Q: How does the starting design, a 64-residue minibinder, sit on the nucleoside-triphosphatase THEP1 from Clostridium?

The target sequence is MKKIFFTGERGVGKSTLLKKIIKNVDCSIGGFIQEKEFIGETKKFKVNSLYNLEESYTIGVYDADKHELHSDMNMFNVISQDVLLKSLDNRELIVLDELGFMEEKAPLFKDTVFKILNSGKPVIGVLKECDGNFVQKIARREDVQVFKIDESNRDSMEDEIFKILQKNNVKLKKKL

The starting binder sequence is MSDLILPPDDPDAKWEIVVLFDDGGIVPLFGTREKLSDEEVRELVRENHPEYADPEIDVIKVRR

The two are predicted to dock like this:
Amino acid sequence: MKKIFFTGERGVGKSTLLKKIIKNVDCSIGGFIQEKEFIGETKKFKVNSLYNLEESYTIGVYDADKHELHSDMNMFNVISQDVLLKSLDNRELIVLDELGFMEEKAPLFKDTVFKILNSGKPVIGVLKECDGNFVQKIARREDVQVFKIDESNRDSMEDEIFKILQKNNVKLKKKL
Amino acid sequence: MSDLILPPDDPDAKWEIVVLFDDGGIVPLFGTREKLSDEEVRELVRENHPEYADPEIDVIKVRR
């Protein structure tokens, strides 16, 4: 079972490509998507649940006056229980967008991600390009295929990804 | 000096120095044991990551 992750430079369209792909699958979806919320000078880093679309979790808040980002490590424990473990039990495709560096200090979250990767369920996600041990350990797995997205390939990648998903028994909404 | 800089996963790295872009993107650079002043952070960035030395680039501290 191949686990699919996109990587690449900031702003190259990794999450846009991921959203296009998951819009076209015909199966139950779990996991999460990270998004940023900007309200004036405040920047909030949020995890939006794909298990329960009404739920969103703030994992970090940027304090512009101090040039500090304050991470909420307890929120990663909540996400592990209420999003990841429930998705593992009850959803067919698990989305992990984006795994990066904030969770390096969140051992339950990291352990739960590896439980998902070890489960045999199909996974699609985004890995941040960084030197962190957590991200690198995922990228080095024999069952993980990492696609580096750049301007030359971002518009043509979809067909290859759909073929891999079909081989992993992920149903697609439309057959062309 | 370079003994102020720690790997990102070092247990002594109570702070992480990152670039924060206007769209919310983050690029991690290194960890530190203590909260450094903005001037100390800029000096380390100039020495170790000259590609981010421009003062218009927002380099911030992340508390773990």

A: It has no reliably predicted position on the target. All structures and binding effects discussed here are computed, not measured.

Q: What happens on changing phenylalanine 21 to tyrosine, in the binder's first strand?

A: The substitution is predicted to stabilize the complex. The binder now takes a defined position, with Tyr21 resting against the target's Arg10. The added hydroxyl may suit that charged neighbour, though there are no earlier contacts to compare. This variant becomes the parent, the design on which further substitutions are made.

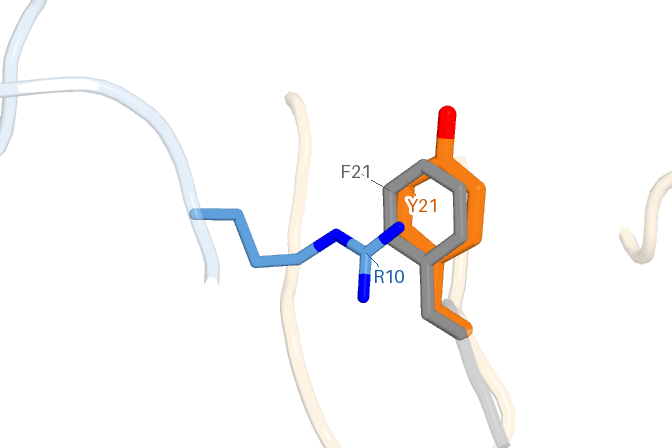
Phenylalanine 21 to tyrosine, with the old side chain gray, the new one orange and the target's Arg10 blue. Dashes in these pictures mark polar contacts in a single prediction; some don't hold up in repeat predictions, and the text doesn't count them.

Q: And aspartate 38 to glutamate, in the binder's helix?

A: This variant is predicted to bind better and becomes the parent. Asp38 hydrogen-bonds to the target's His67, whereas the longer Glu38 only grazes Lys66 and His67. Elsewhere, the backbone of binder Ala13 gains a hydrogen bond to target Lys105, and binder Asp58 loses one to target Tyr62. The local contacts do not explain the gain.

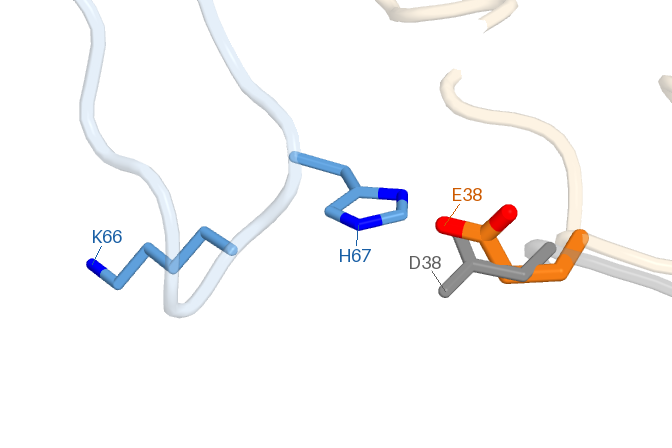
Aspartate 38 to glutamate, beside the target's Lys66 and His67.

Q: What about lysine 61 to glutamate, in the third strand?

A: It is predicted to destabilize the complex, so Lys61 stays. In the parent, its backbone pairs with that of target strand residues His67 and Leu69. The variant sits differently, with Glu61 bonding to the backbone of target Asp131, close to that residue's negative charge. Reversing a charge can apparently upset even a pairing made through the backbone.

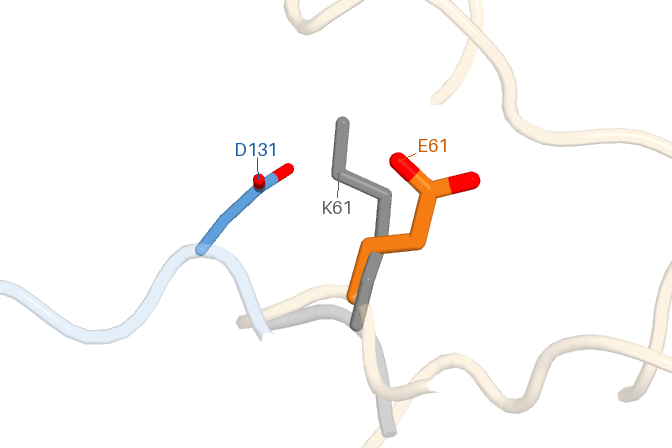
Lysine 61 to glutamate near the target's Asp131, with the old binder laid onto the new pose.

Q: How does the binder fare with aspartate 9 to isoleucine, in a loop, plus tyrosine 21 to valine?

A: It is predicted to bind far worse, and neither substitution is kept. In the parent, Asp9 lies against target Glu104 and hydrogen-bonds to Asn133, while Tyr21 meets target Arg10. The variant has no dependable placement. Isoleucine's side chain cannot hydrogen-bond and valine lacks tyrosine's reach, so either could be responsible.

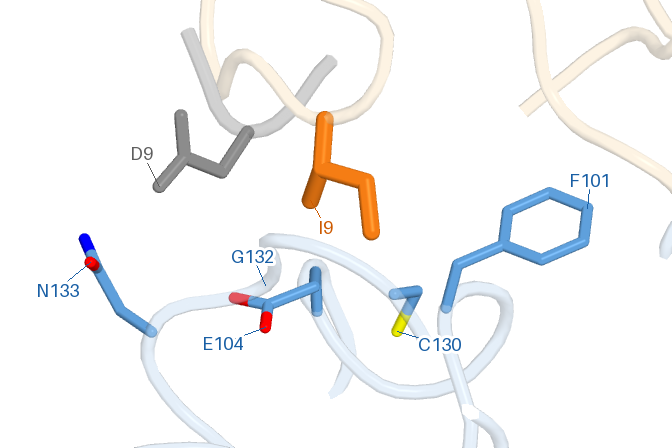
Aspartate 9 to isoleucine, with target residues including Phe101, Glu104 and Asn133.

Q: What does leucine 20 to glutamate do in the first strand?

A: It is predicted to destabilize the complex severely, and the parent stands. Leu20 sits against the ring of target Tyr62, but with Glu20 the binder finds no settled position. A charged group probably pays too much for giving up water at this hydrophobic contact.

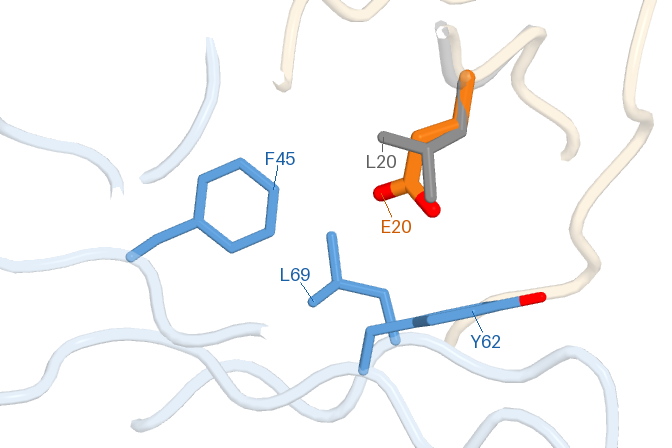
Leucine 20 to glutamate, laid onto the parent's pose beside the target's Phe45, Tyr62 and Leu69.

Q: And leucine 20 to phenylalanine, with glycine 25 to serine in the second strand?

A: The variant is predicted to bind much worse and is dropped. The parent's Leu20 meets target Tyr62 and its Gly25 brushes target Arg10, while the variant cannot be placed reliably. Phenylalanine may be too bulky despite being hydrophobic, but its effect cannot be separated from the serine's.

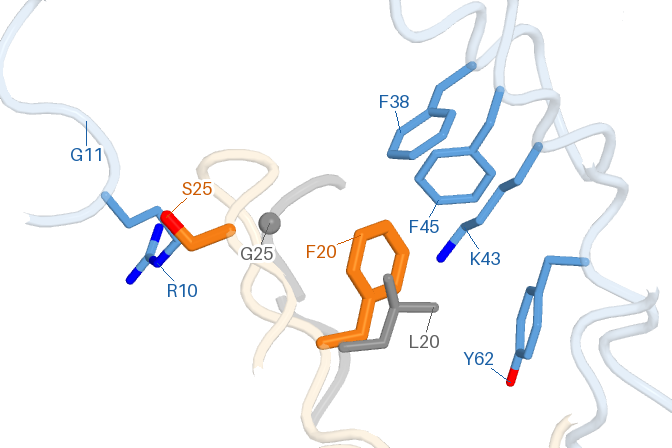
Leucine 20 to phenylalanine and glycine 25 to serine, laid onto the parent's pose near target Arg10, Phe38, Phe45 and Tyr62.

Q: What comes of aspartate 58 to serine, in a loop?

A: Predicted binding is essentially unchanged, so the parent keeps Asp58. The aspartate lightly touches the target's Tyr62 and His67, and the serine just reaches Tyr62. Such a marginal contact seems to accept either small polar side chain.

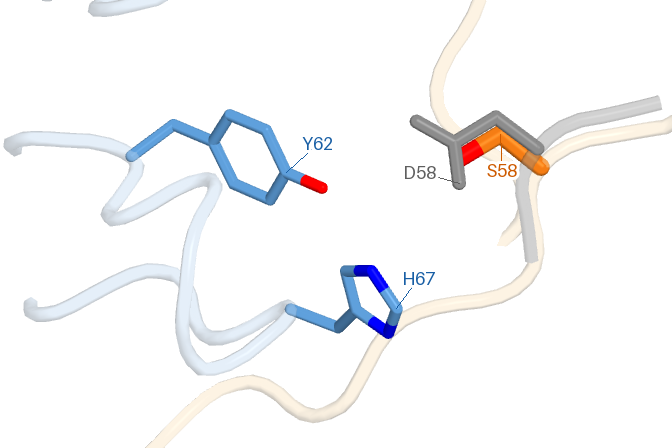
Aspartate 58 to serine, beside the target's Tyr62 and His67.

Q: What about leucine 4 to arginine and arginine 64 to glutamine, in the loops at either end?

A: Together they are predicted to stabilize the complex, and both are carried forward. Position 4 has no lasting target contact with either side chain. Arg64 hydrogen-bonds to the backbone of target Phe101 and Met102 and leans on Lys105, whereas Gln64 only skims target Ser71 and Lys105. These lighter contacts do not account for the gain, and neither substitution can be credited alone.

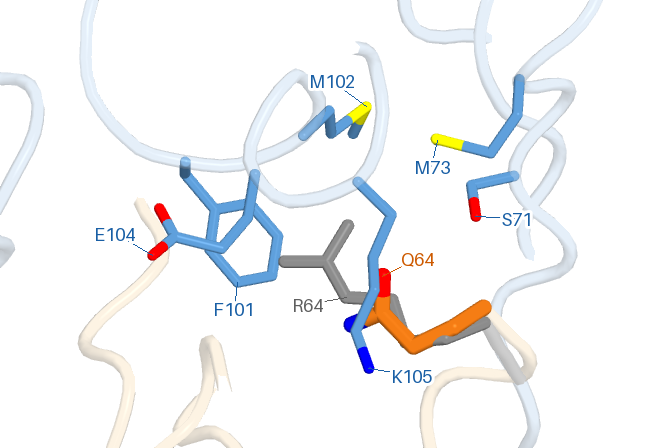
Arginine 64 to glutamine, with target residues including Ser71, Phe101, Met102 and Lys105.

Q: How does aspartate 58 to tyrosine turn out?

A: This variant is predicted to bind far worse, so Asp58 remains. In the current parent it hydrogen-bonds to target His67, while Tyr58 lies against target Tyr62 and His67. Binder Ile60 shifts from target Tyr62 to Leu69 and Phe101, binder Trp15 leaves target Glu68, and binder Glu38 loses its hydrogen bond to His67. Although binder Asp9 gains a bond to the backbone of target Asn133, the large ring seems to displace useful neighbours.

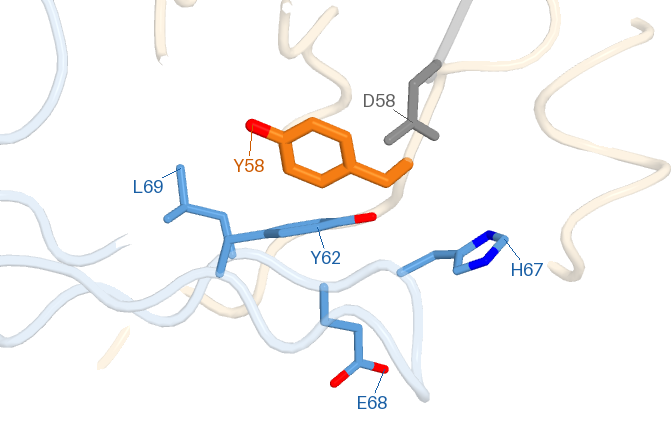
Aspartate 58 to tyrosine near target Tyr62, His67, Glu68 and Leu69, with the old binder laid onto the new pose.

Q: And lysine 14 to arginine, in the first strand, with glutamate 38 to aspartate?

A: The pair is predicted to destabilize the complex and is not kept. Neither residue at position 14 holds a steady target contact. In this parent, Glu38 both hydrogen-bonds to target His67 and packs against it, while the shorter Asp38 keeps only the bond. Binder Pro28 also loses touch with target Lys128. Shortening residue 38 is a plausible cause, given the earlier result for that position alone.

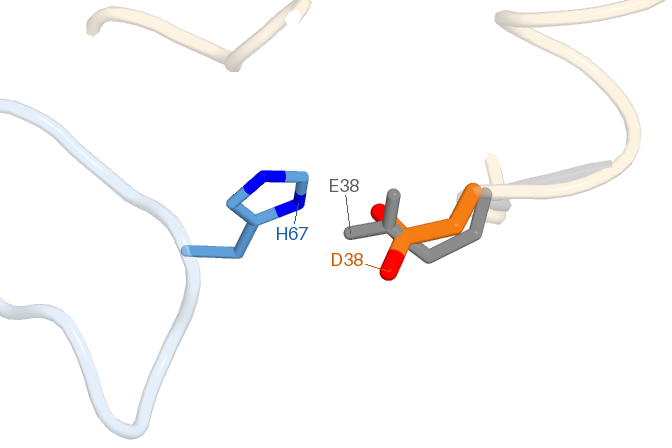
Glutamate 38 to aspartate, beside the target's His67.

Q: What follows from glutamate 16 to asparagine, in the first strand, with glycine 25 to aspartate?

A: The variant is predicted to bind better and becomes the parent. Residue 16 rests on target Phe101 either way. Where Gly25 only brushes target Arg10, Asp25 packs against it and forms a salt bridge with target Lys128. That may outweigh the nearby negative charge of target Glu98 and the lost contacts of binder Asp10 and Pro28 with target Lys105 and Lys128, respectively. Asn16 may also contribute.

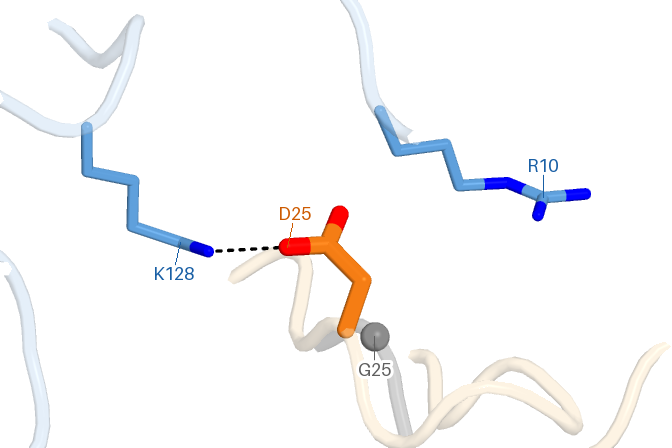
Glycine 25 to aspartate, with the target's Arg10 and Lys128.

Q: What about aspartate 23 to proline, in the loop between the first two strands?

A: It is predicted to destabilize the complex greatly, so Asp23 stays. Its salt bridge with target Arg10 gives way to proline packing against target Phe38. A new salt bridge from binder Asp22 to target Lys43 apparently does not compensate. Proline removes the charge and restricts the backbone, and both could matter.

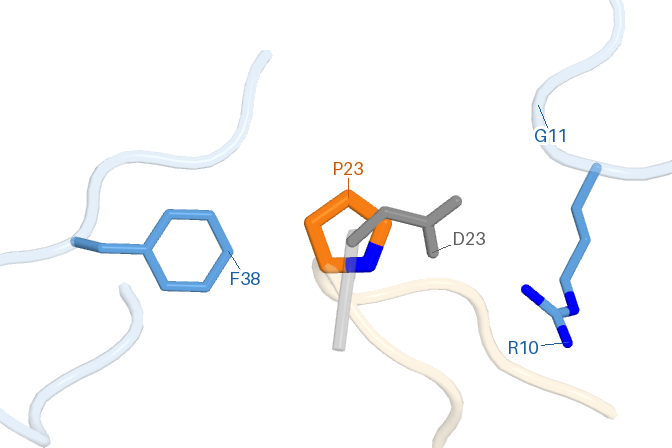
Aspartate 23 to proline, near the target's Arg10, Gly11 and Phe38.

Q: And tryptophan 15 to arginine, in the first strand?

A: That variant is predicted to bind much worse and is set aside. Trp15 lies against target Glu68, but Arg15 makes no lasting target contact despite its complementary charge. Binder Lys35 also loses its salt bridge to Glu68, and binder Glu38 stops packing against target His67. The broad, rigid ring may hold this region together.

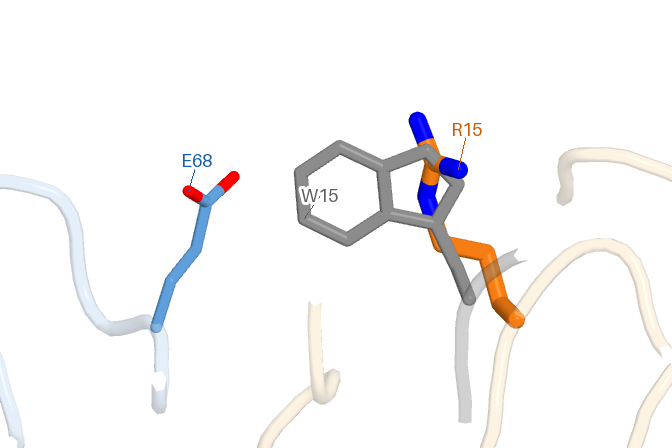
Tryptophan 15 to arginine, beside the target's Glu68.

Q: What is the effect of aspartate 25 to asparagine, with valine 62 to tyrosine in the third strand?

A: The predicted stability of the complex is about the same, and the parent is retained. Asn25 still meets target Arg10, trades the Lys128 salt bridge for a hydrogen bond and avoids the like charge of Glu98. Tyr62 keeps valine's contacts with target Leu69 and Phe101, adds Met102 and Ser71, and hydrogen-bonds to the latter. Other contacts form too, but binder Lys61 loses its backbone pairing with target His67. Gains and losses may cancel.

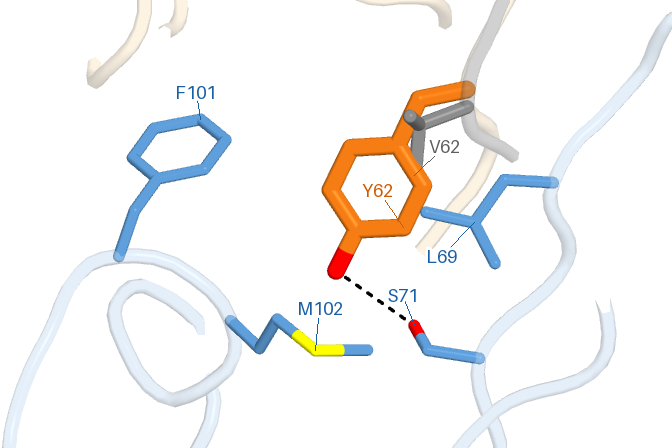
Valine 62 to tyrosine, among the target's Leu69, Ser71, Phe101 and Met102.

Q: How about asparagine 16 to glutamate, with arginine 63 to asparagine in the third strand?

A: This combination is predicted to bind worse and is dropped. Glu16 stays on target Phe101 and adds a salt bridge to Lys105, while Asn63 preserves the backbone pairing with target Leu69 and Ser71. Despite these and other new contacts, binder Lys61 loses its pairing with target His67, and binder Val62 leaves Phe101. The third strand may sit less well, through either substitution.

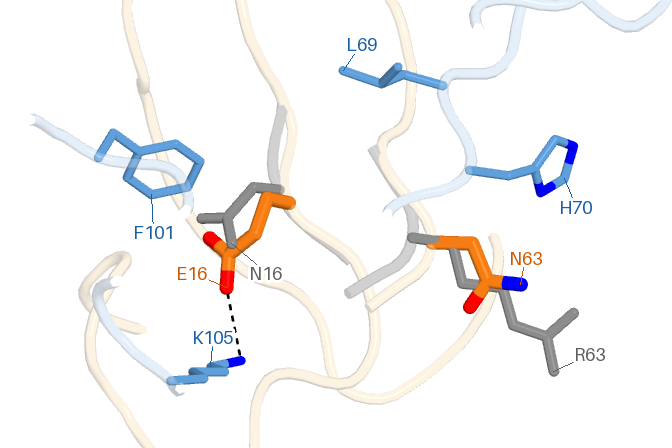
Arginine 63 to asparagine and asparagine 16 to glutamate, with target Leu69, His70, Phe101 and Lys105.

Q: What does isoleucine 26 to threonine do in the second strand?

A: It is predicted to bind about equally well, so Ile26 stays. Both branched side chains rest on target Phe45 and Phe101, with a backbone hydrogen bond to Lys128. Threonine adds a further bond to Lys128, and binder Gln64 gains one to target Lys105. Binder Asn16 and Val62 lose contact with Phe101, perhaps offsetting those gains.

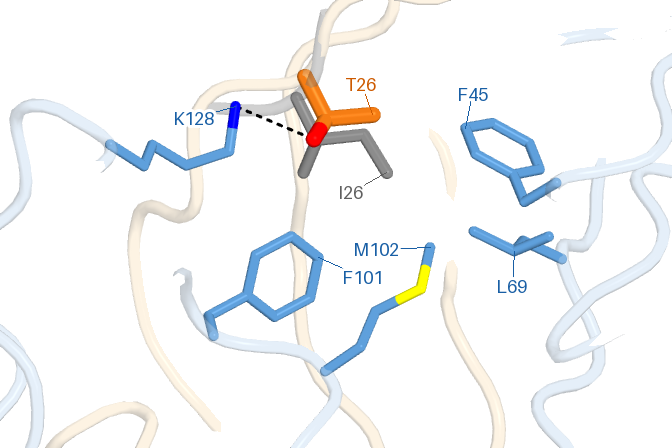
Isoleucine 26 to threonine, with target residues including Phe45, Phe101 and Lys128.

Q: And isoleucine 26 to arginine, with arginine 63 to lysine?

A: These are predicted to destabilize the complex sharply, and neither is kept. Arg26 retains isoleucine's contacts, while Lys63 keeps the backbone pairing and adds packing against target Glu68 and His70. Binder Asp9 moves from target Glu104 and Asn133 to Gly132 and Phe134. The contacts do not clearly explain so large a loss. A positive charge among aromatic rings and near target Lys128 may be costly, but Arg26 is not seen alone.

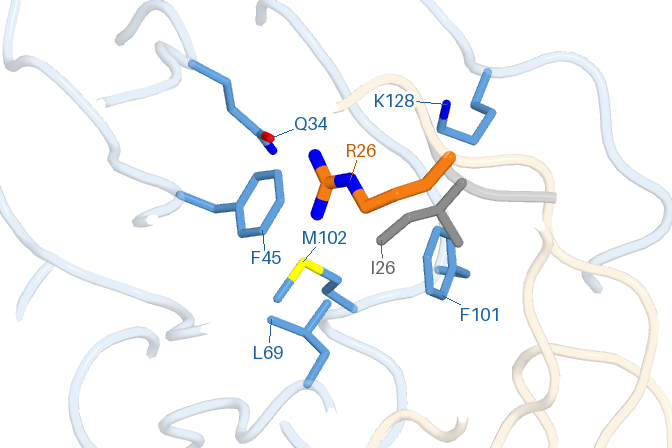
Isoleucine 26 to arginine, with target residues including Phe45, Leu69, Phe101 and Lys128.

Q: Which design is best overall?

A: It combines leucine 4 to arginine, glutamate 16 to asparagine, phenylalanine 21 to tyrosine, glycine 25 to aspartate, aspartate 38 to glutamate and arginine 64 to glutamine. It is predicted to bind far better than the start, with a confidently modelled interface.

Its sequence is MSDRILPPDDPDAKWNIVVLYDDGDIVPLFGTREKLSEEEVRELVRENHPEYADPEIDVIKVRQ

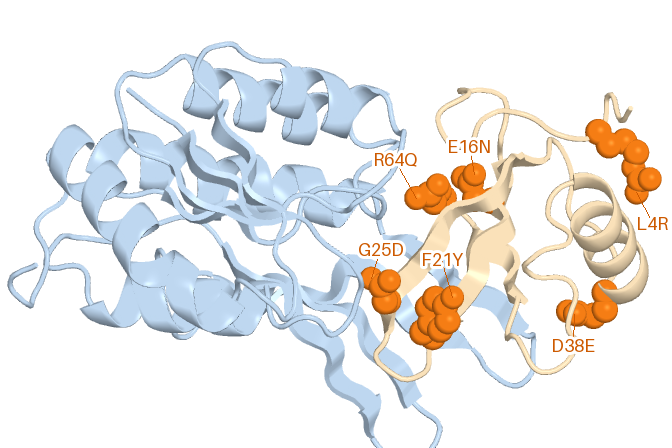
The whole final complex, with the target pale blue, the binder pale orange and side chains that differ from the start as orange spheres.

Q: What does this target want from a binder?

A: The predictions favor a strand whose backbone, at binder positions 61 and 63, pairs with the target's His67, Leu69 and Ser71. Beside it, the binder's compact hydrophobic Val18, Leu20, Ile26, Pro28, Ile60 and Val62 cover the target's Phe45, Tyr62, Leu69 and Phe101. Threonine is tolerated at 26, as is tyrosine at 62 alongside asparagine at 25.

Around that core, they favor tyrosine at 21 and aspartate at 23 facing target Arg10, tryptophan at 15 against target Glu68, and glutamate at 38 by target His67. Aspartate at 25, reaching target Lys128, is favored together with asparagine at 16, and position 58 is best kept small and polar.

They disfavor glutamate at 20 or 61, arginine at 15, proline at 23 and tyrosine at 58. Phenylalanine at 20 and arginine at 26 are suspect, though each appears only with another substitution. Extra contacts seem to bring no predicted benefit when they cost the strand pairing or the packing around it.